# Residue replacements in a minibinder for a bacterial HIT family protein

The target, a bacterial HIT family protein: MSSIFTKIINGEIPAYKITEDNHFIAFLDNNPNAKGHTLCVPKQEINKLFDMEEGHYLELMKFSRKVAKALEKTVACKRVGVAVVGLEVPHVHVHLIPLNEMDEMRFQHKVSMAKEEFEALALAIKANL

The starting minibinder, 63 residues long: QKYTLAELIMLLQILLDFYDEDPKYRELVEEAAAEYRERTGNYGPKTPAQVRAAVDADGKGVQ

Folding the sequences together gives this model.
Amino acid sequence: MSSIFTKIINGEIPAYKITEDNHFIAFLDNNPNAKGHTLCVPKQEINKLFDMEEGHYLELMKFSRKVAKALEKTVACKRVGVAVVGLEVPHVHVHLIPLNEMDEMRFQHKVSMAKEEFEALALAIKANL
Amino acid sequence: QKYTLAELIMLLQILLDFYDEDPKYRELVEEAAAEYRERTGNYGPKTPAQVRAAVDADGKGVQ
């Protein structure tokens, strides 16, 4: 069976989607470190970031940068933090986290958002792409 | 096992936000919650709200 992100990509489970193209998807992390915490995910199910073919890797970074700039326009933050980890979810995902303090890069630090707030924020970020 | 425990937590967190919109999400929540209880050994959470509280607590540190 495929990863949770592949199921989101295939429409099997829902997500707070921001944008999507033929190769990548961006959606809000529903367990966010900060409001606006976003995941950029290749549709190809690849475990490790640096196992990606070079051209595909570069296109993921280009896609992620576009989303990060929209995020900066939408969410009040000092900057957007970037991380790729994947020890617990073995499908490459680029974390884009609006930062005002260092604890927001710690995955133990979580914030709550209502469904309506998630929905409104996803639309607002999309509007700034 | 199809999912890591982290994936199962994420699945429940998102499905519980949408579970009233479509009977298919309710069915998926019931199936995922049963697996979560078995994987964790925690059979205490019975209602969607109780499941949500449990997975939110376990979800700290995920990713």
């Amino acid at each position: 069976m495929s990863s949770i992100f592949t199921k989101i990509i295939n429409g099997e489970i829902p997500a707070y989607k921001i944008t999507e193209d033929n190769h990548f998807i961006a959606f809000l992390d529903n367990n966010p470190n900060a409001k606006g915490h976003t995941l950029c995910v290749p549709k190809q199910e690849i475990n490790k970031l640096f196992d990606m073919e070079e051209g595909h890797y570069l296109e993921l970074m280009k896609f992620s940068r576009k989303v990060a700039k929209a995020l900066e326009k939408t969410v009040a933050c000092k900057r957007v933090g970037v991380a790729v980890v994947g020890l617990e979810v073995p499908h490459v995902h680029v974390h884009l986290i609006p930062l005002n303090e260092m604890d927001e890069m710690r995955f133990q630090h979580k914030v709550s958002m209502a469904k309506e707030e998630f929905e409104a924020l996803a639309l607002a970020i999309k509007a700034n792409l | 096992q199809k999912y890591t425990l982290a994936e199962l937590i994420m699945l429940l967190q998102i499905l519980l936000d949408f579970y009233d919109e479509d009977p298919k999400y309710r069915e998926l929540v019931e199936e995922a919650a049963a697996e979560y209880r078995e994987r964790t050994g925690n059979y205490g959470p019975k209602t969607p709200a109780q499941v949500r509280a449990a997975v939110d607590a376990d979800g700290k540190g995920v990713q």

## The site

The binder's first helix lies along a largely hydrophobic patch formed by target I4, F5, I13, P14 and Y16, with target N30 and N31 alongside. Its beginning meets the target loop around E88, and its far end approaches target K115 and E119. The binder's C-terminal tail reaches target H93, H95, F107 and K110.

All structures and binding changes described here are computed predictions, not experimental observations. Each round modifies the best design so far, called the reference, and is judged against it.

## Round 1: Q63L

By the model's reckoning, the Q63L variant is about as good a binder as the reference. Binder Q63 hydrogen-bonds to target H93 and H95. Leucine gives up these bonds, rests against target V85, E88 and F107, and pairs its backbone with that of target L87 to V89. The rest of the tail also changes partners, so gains and losses plausibly cancel. Q63 stays.

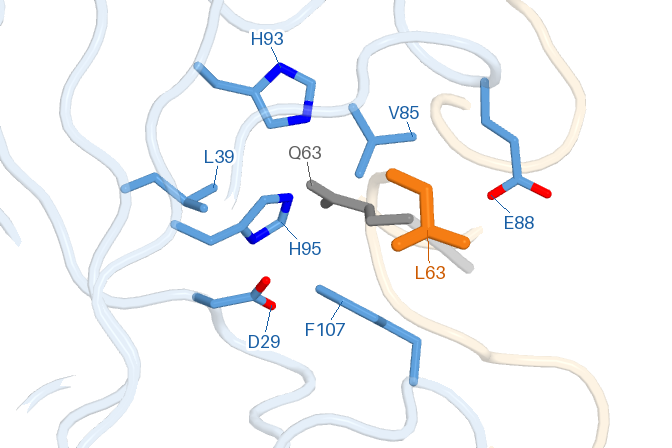
Q63L, with the old side chain in gray, the new one in orange, and target residues including V85, E88, H93, H95 and F107 in blue. Dashes in these pictures mark polar contacts in a single prediction; some don't hold up in repeat predictions, and the text doesn't count them.

## Round 2: E27A

E27A, compared with the reference, is predicted to roughly preserve affinity. This position on the binder's second helix makes no lasting contact with the target as either glutamate or alanine, which probably explains its tolerance. The replacement is not kept.

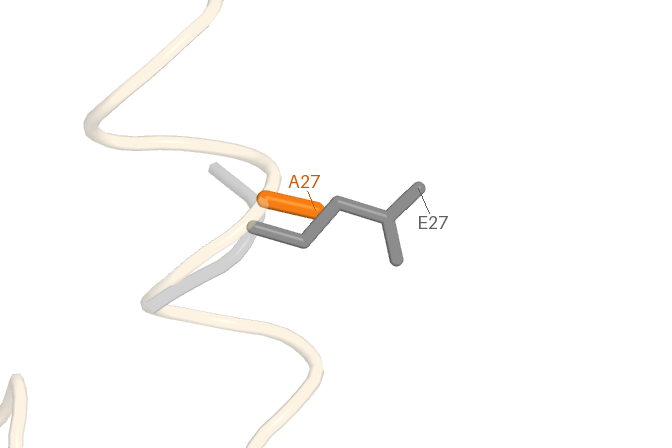
E27A, with no target residue near enough to be drawn.

## Round 3: G59L

The computed verdict on G59L is reduced binding. In the binder's third helix, G59 makes a backbone hydrogen bond to target N31, whereas leucine simply leans on that residue. Further along, binder G61 and V62 lose their backbone bonds to target F107 and K110. Glycine allows backbone angles that other residues disfavor, so it may help steer the tail into place. G59 stays.

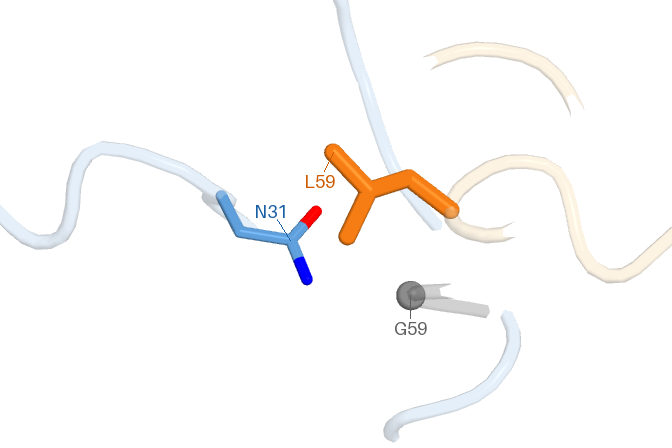
G59L beside target N31.

## Round 4: K2G and V62I

The variant with K2G and V62I is predicted to bind the target better. Binder position 2 only grazes target M1, before and after. In the tail, V62 has a backbone hydrogen bond to target K110, while isoleucine instead brushes target E88, V89, F107 and K110. The backbone of binder Q63 exchanges a bond to target E88 for one to H95.

The tail may settle more favorably, but these contacts do not clearly explain the gain, and neither replacement can be credited alone. Both enter the new reference.

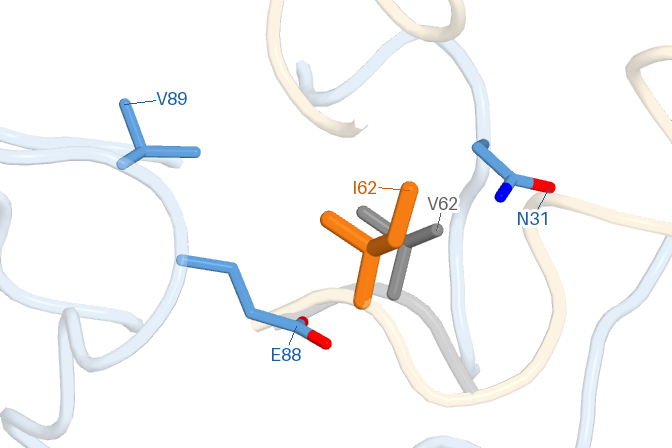
V62I with target N31, E88 and V89.

## Round 5: E7D

By the model's reckoning, the E7D variant is a weaker binder than the reference. Binder E7, early in the first helix, lies against target I4 and hydrogen-bonds to its backbone. Aspartate hardly reaches I4, and the bond from binder T4 to the backbone of target E88 also disappears. Since the charge is unchanged, the shorter side chain is the likely cause. E7 stays.

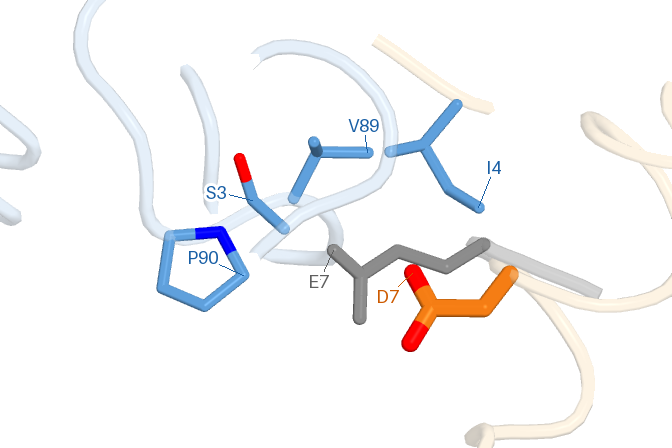
E7D with target S3, I4, V89 and P90.

## Round 6: E7D and Y25E

Together, E7D and Y25E are predicted to reduce affinity greatly. This time aspartate retains both the hydrogen bond and the close contact with target I4. On the binder's second helix, Y25 rests on target P14, while glutamate finds no steady partner. Binder D17 also loses its hydrogen bond to target Y16.

Aromatic rings stack well against proline, and the pair fares worse than E7D alone, suggesting an added cost from losing the tyrosine. Y25E is not tested separately, however. Neither replacement is kept.

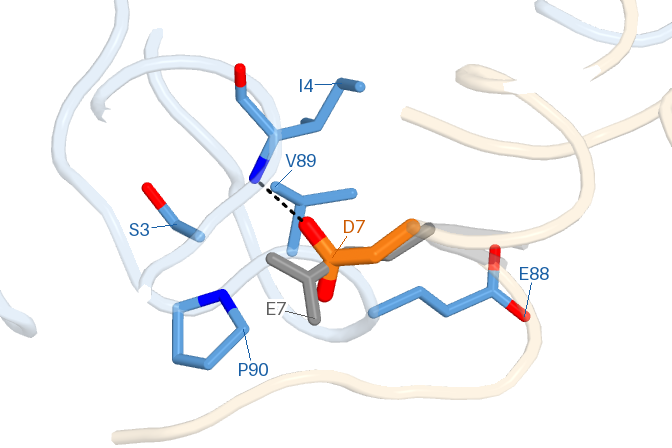
E7D in the double variant, with target S3, I4, E88, V89 and P90.

## Round 7: T4F

The model's verdict on T4F is reduced binding. Binder T4, just before the first helix, hydrogen-bonds to the backbone of target E88. Phenylalanine lacks the hydroxyl and settles against target P90 instead. The added nonpolar contact apparently does not repay the loss of a well-placed polar one. T4 stays.

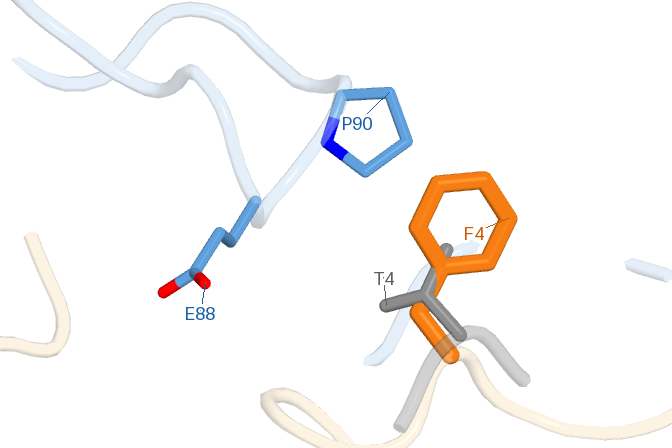
T4F with target E88 and P90.

## Round 8: D17G and G59K

The variant with D17G and G59K is expected to bind the target worse. Binder D17, on the first helix, hydrogen-bonds to target Y16 and N30; glycine keeps only faint contact and is also a poor helix former. Lysine at binder position 59 loses the backbone bond to target N31 and finds no stable substitute, while the tail loses backbone bonds to target F107 and Q108. Either replacement could be responsible, and both are dropped.

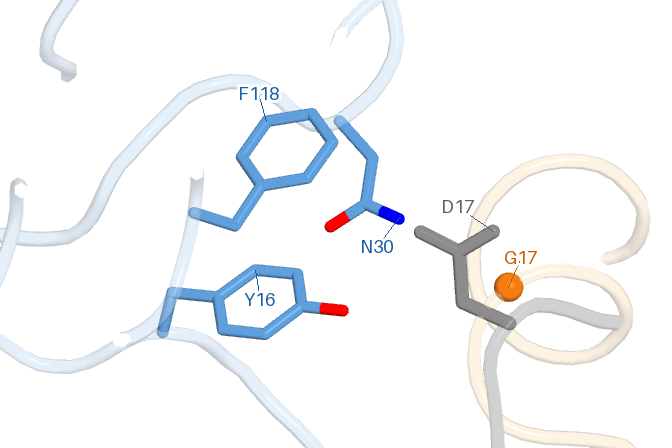
D17G with target Y16, N30 and F118.

## Round 9: Y3L

By the model's reckoning, the Y3L variant is a stronger binder than the reference. In the binder's N-terminal loop, tyrosine lies against target I4 and K7, whereas leucine meets target S3 and K7. Binder I14 now reaches target I4, so the smaller side chain may let the first helix fit the hydrophobic patch more closely. The gain comes despite the loss of the bond between binder G59 and target N31. Y3L joins the reference.

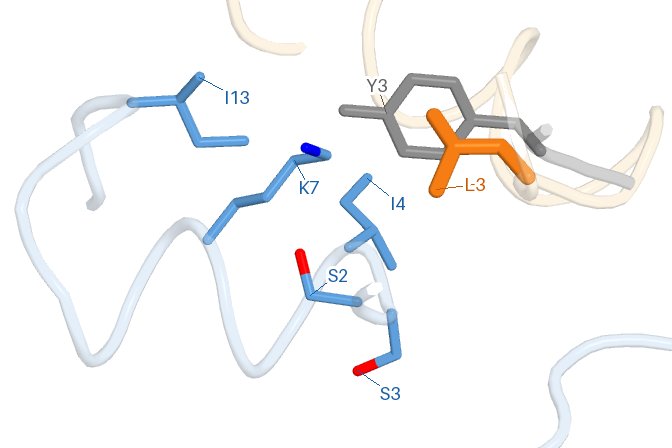
Y3L with target S2, S3, I4, K7 and I13.

## Round 10: K60L and G61W

K60L with G61W is predicted to reduce affinity sharply. In the reference tail, K60 contacts target Q108 and bonds to it through the main chain, while G61 pairs backbone to backbone with target F107. Both bonds vanish: leucine only skims the surface, and tryptophan lies against target E88. Extra hydrophobic bulk seems to displace the tail, though the share of each replacement is unknown. Neither is kept.

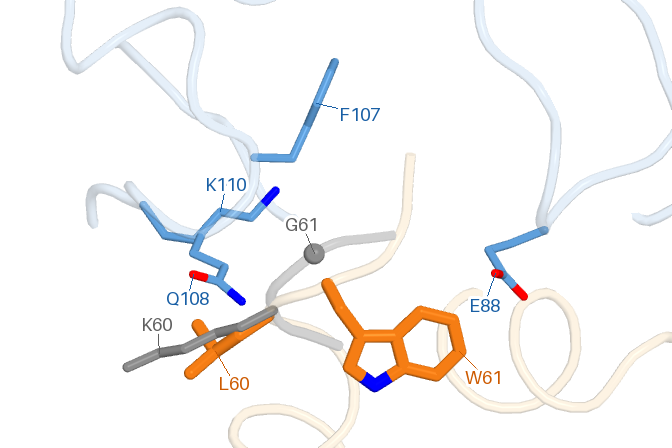
K60L and G61W with target E88, F107, Q108 and K110.

## Round 11: G61V

The predicted verdict on G61V is reduced binding. Valine loses the backbone pairing with target F107 and makes only glancing contact with target E88. Binder K60 and Q63 also lose backbone bonds, to target Q108 and H95. With only position 61 changed, this suggests that the tail needs glycine's small size or flexibility to follow the target surface. G61 stays.

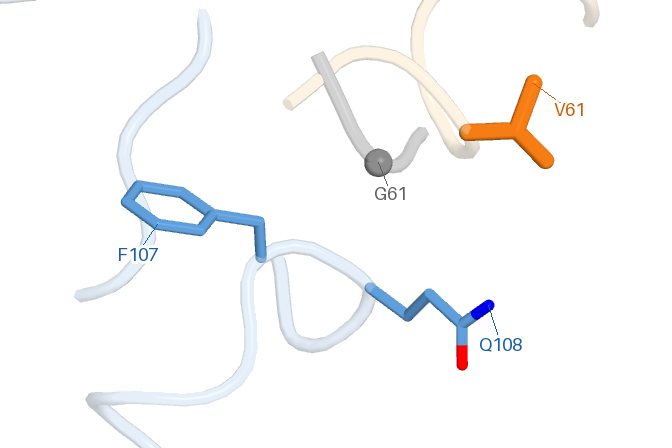
G61V with target F107 and Q108.

## Round 12: E21D

The E21D variant is predicted to bind the target better. At the end of the first helix, binder E21 touches target K115 and forms a salt bridge with it, but also sits near the negatively charged target E119. Aspartate keeps the bridge without that close approach. Shortening the side chain probably relieves repulsion while preserving attraction. E21D joins the reference.

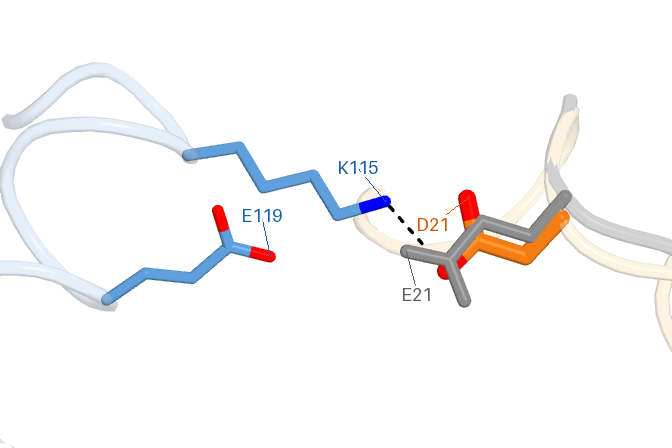
E21D with target K115 and E119.

## Round 13: E7N

The model rates the E7N variant a weaker binder than the reference, in which E7 now contacts target P90 as well as I4. Asparagine still touches I4 but loses the bond to its backbone and the P90 contact. Binder T4 also lets go of target E88 and P90. A shorter, neutral side chain seems less able to hold this end of the helix in position. E7 stays.

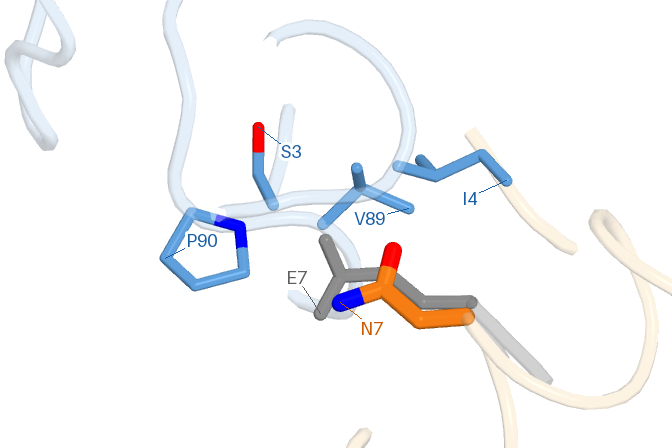
E7N with target S3, I4, V89 and P90.

## Round 14: E7I

E7I, compared with the reference, is predicted to reduce affinity. The isoleucine side chain cannot hydrogen-bond to target I4 and sits against target V89 instead. Binder L3 loses contact with target S3 and K7, and binder T4 loses its bond to target E88. Taken with aspartate and asparagine, this suggests that the position benefits from both glutamate's reach and its carboxylate. E7 stays.

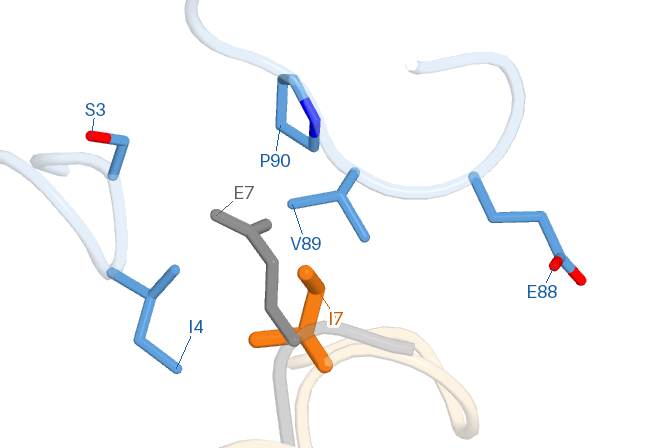
E7I with target S3, I4, E88, V89 and P90.

## Round 15: I62F

The computed verdict on I62F is reduced binding. Binder I62 lightly touches target E88, V89, F107 and K110, while phenylalanine brushes only F107. On the first helix, binder Q13 and D17 lose hydrogen bonds to target N30, and binder I14 shifts from target I4 to N30. The larger ring may fit poorly and disturb the surrounding interface, so even a position with light contacts can have a size limit. I62 stays.

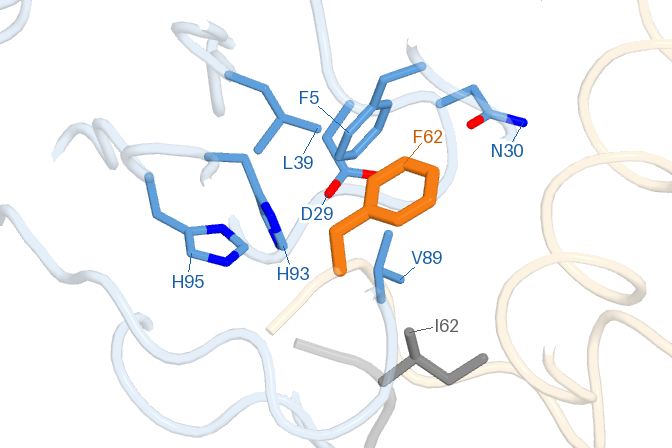
I62F, with the old binder laid onto the new pose, near target residues including F5, N30, V89, H93 and H95.

## Round 16: L11R and Q13L

The variant with L11R and Q13L is expected to bind the target worse. Both positions lie on the binder's first helix. L11 nestles against target I13, whereas arginine contacts target I4, which binder I14 no longer reaches. Leucine at binder position 13 preserves glutamine's backbone bond to target N30 and its contact with N31. Placing a charge on the hydrophobic patch is a plausible cost, but neither replacement is tested alone. Both are dropped.

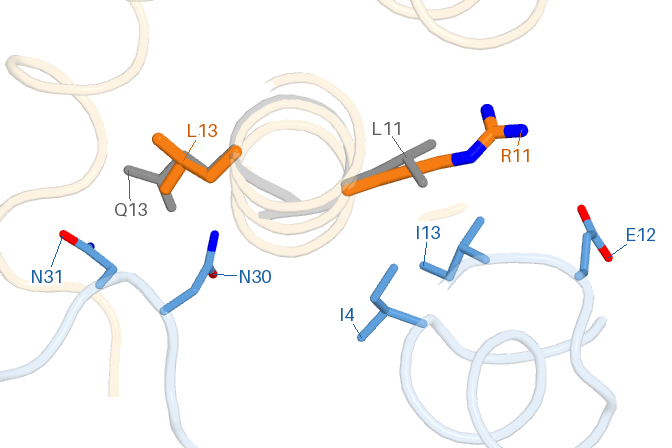
L11R and Q13L with target I4, E12, I13, N30 and N31.

## Round 17: F18Q

By the model's reckoning, the F18Q variant is a far weaker binder than the reference. From the first helix, binder F18 spans target P14, A15, Y16 and K115. Glutamine keeps the Y16 and K115 contacts and adds a hydrogen bond to the K115 backbone, but leaves P14 and A15. Binder D21 loses its salt bridge, and binder D17 its bond to target N30. The ring probably both covers nonpolar surface and positions its polar neighbors. F18 stays.

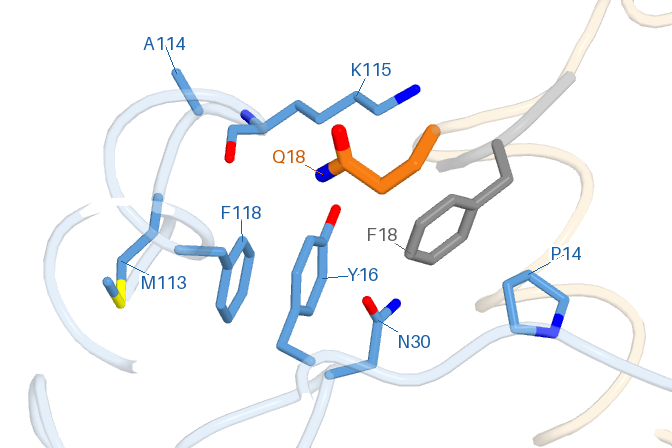
F18Q with target residues including P14, Y16, N30, K115 and F118.

## The final design

The best design overall carries K2G, Y3L, E21D and V62I: QGLTLAELIMLLQILLDFYDDDPKYRELVEEAAAEYRERTGNYGPKTPAQVRAAVDADGKGIQ

It is predicted to bind far better than the starting design, and its interface is modelled with confidence.

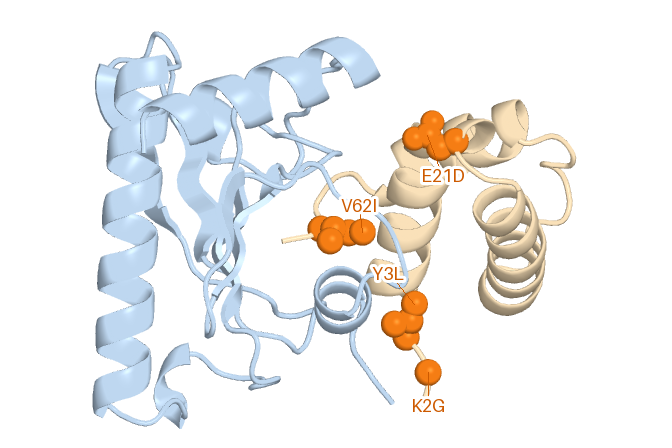
The final complex, with the target in pale blue, the binder in pale orange, and side chains that differ from the start as orange spheres.

## What this target wants from a binder

The predictions favor a helix with a nonpolar face, here binder M10, L11, I14, L15 and F18, covering target I4, F5 and I13 to Y16. The clearest evidence is for the aromatic ring at binder position 18. Binder Y25 against target P14 has more tentative support.

Around this face, polar side chains do best when their length suits their partner. The preferred binder has threonine at 4 for the backbone of target E88, a long glutamate at 7 for the backbone of target I4, and a short aspartate at 21 that reaches target K115 while avoiding E119. Binder D17 adds bonds to target Y16 and N30, though its contribution is not isolated. At binder position 3, leucine is favored over tyrosine.

Toward the binder's C-terminus, the predictions favor glycine at 59 and 61, apparently to let the backbone follow target F107, and isoleucine over phenylalanine at 62. They argue against adding bulk at these positions or at 4, shortening the glutamate at 7, or exchanging the ring at 18 for a polar side chain.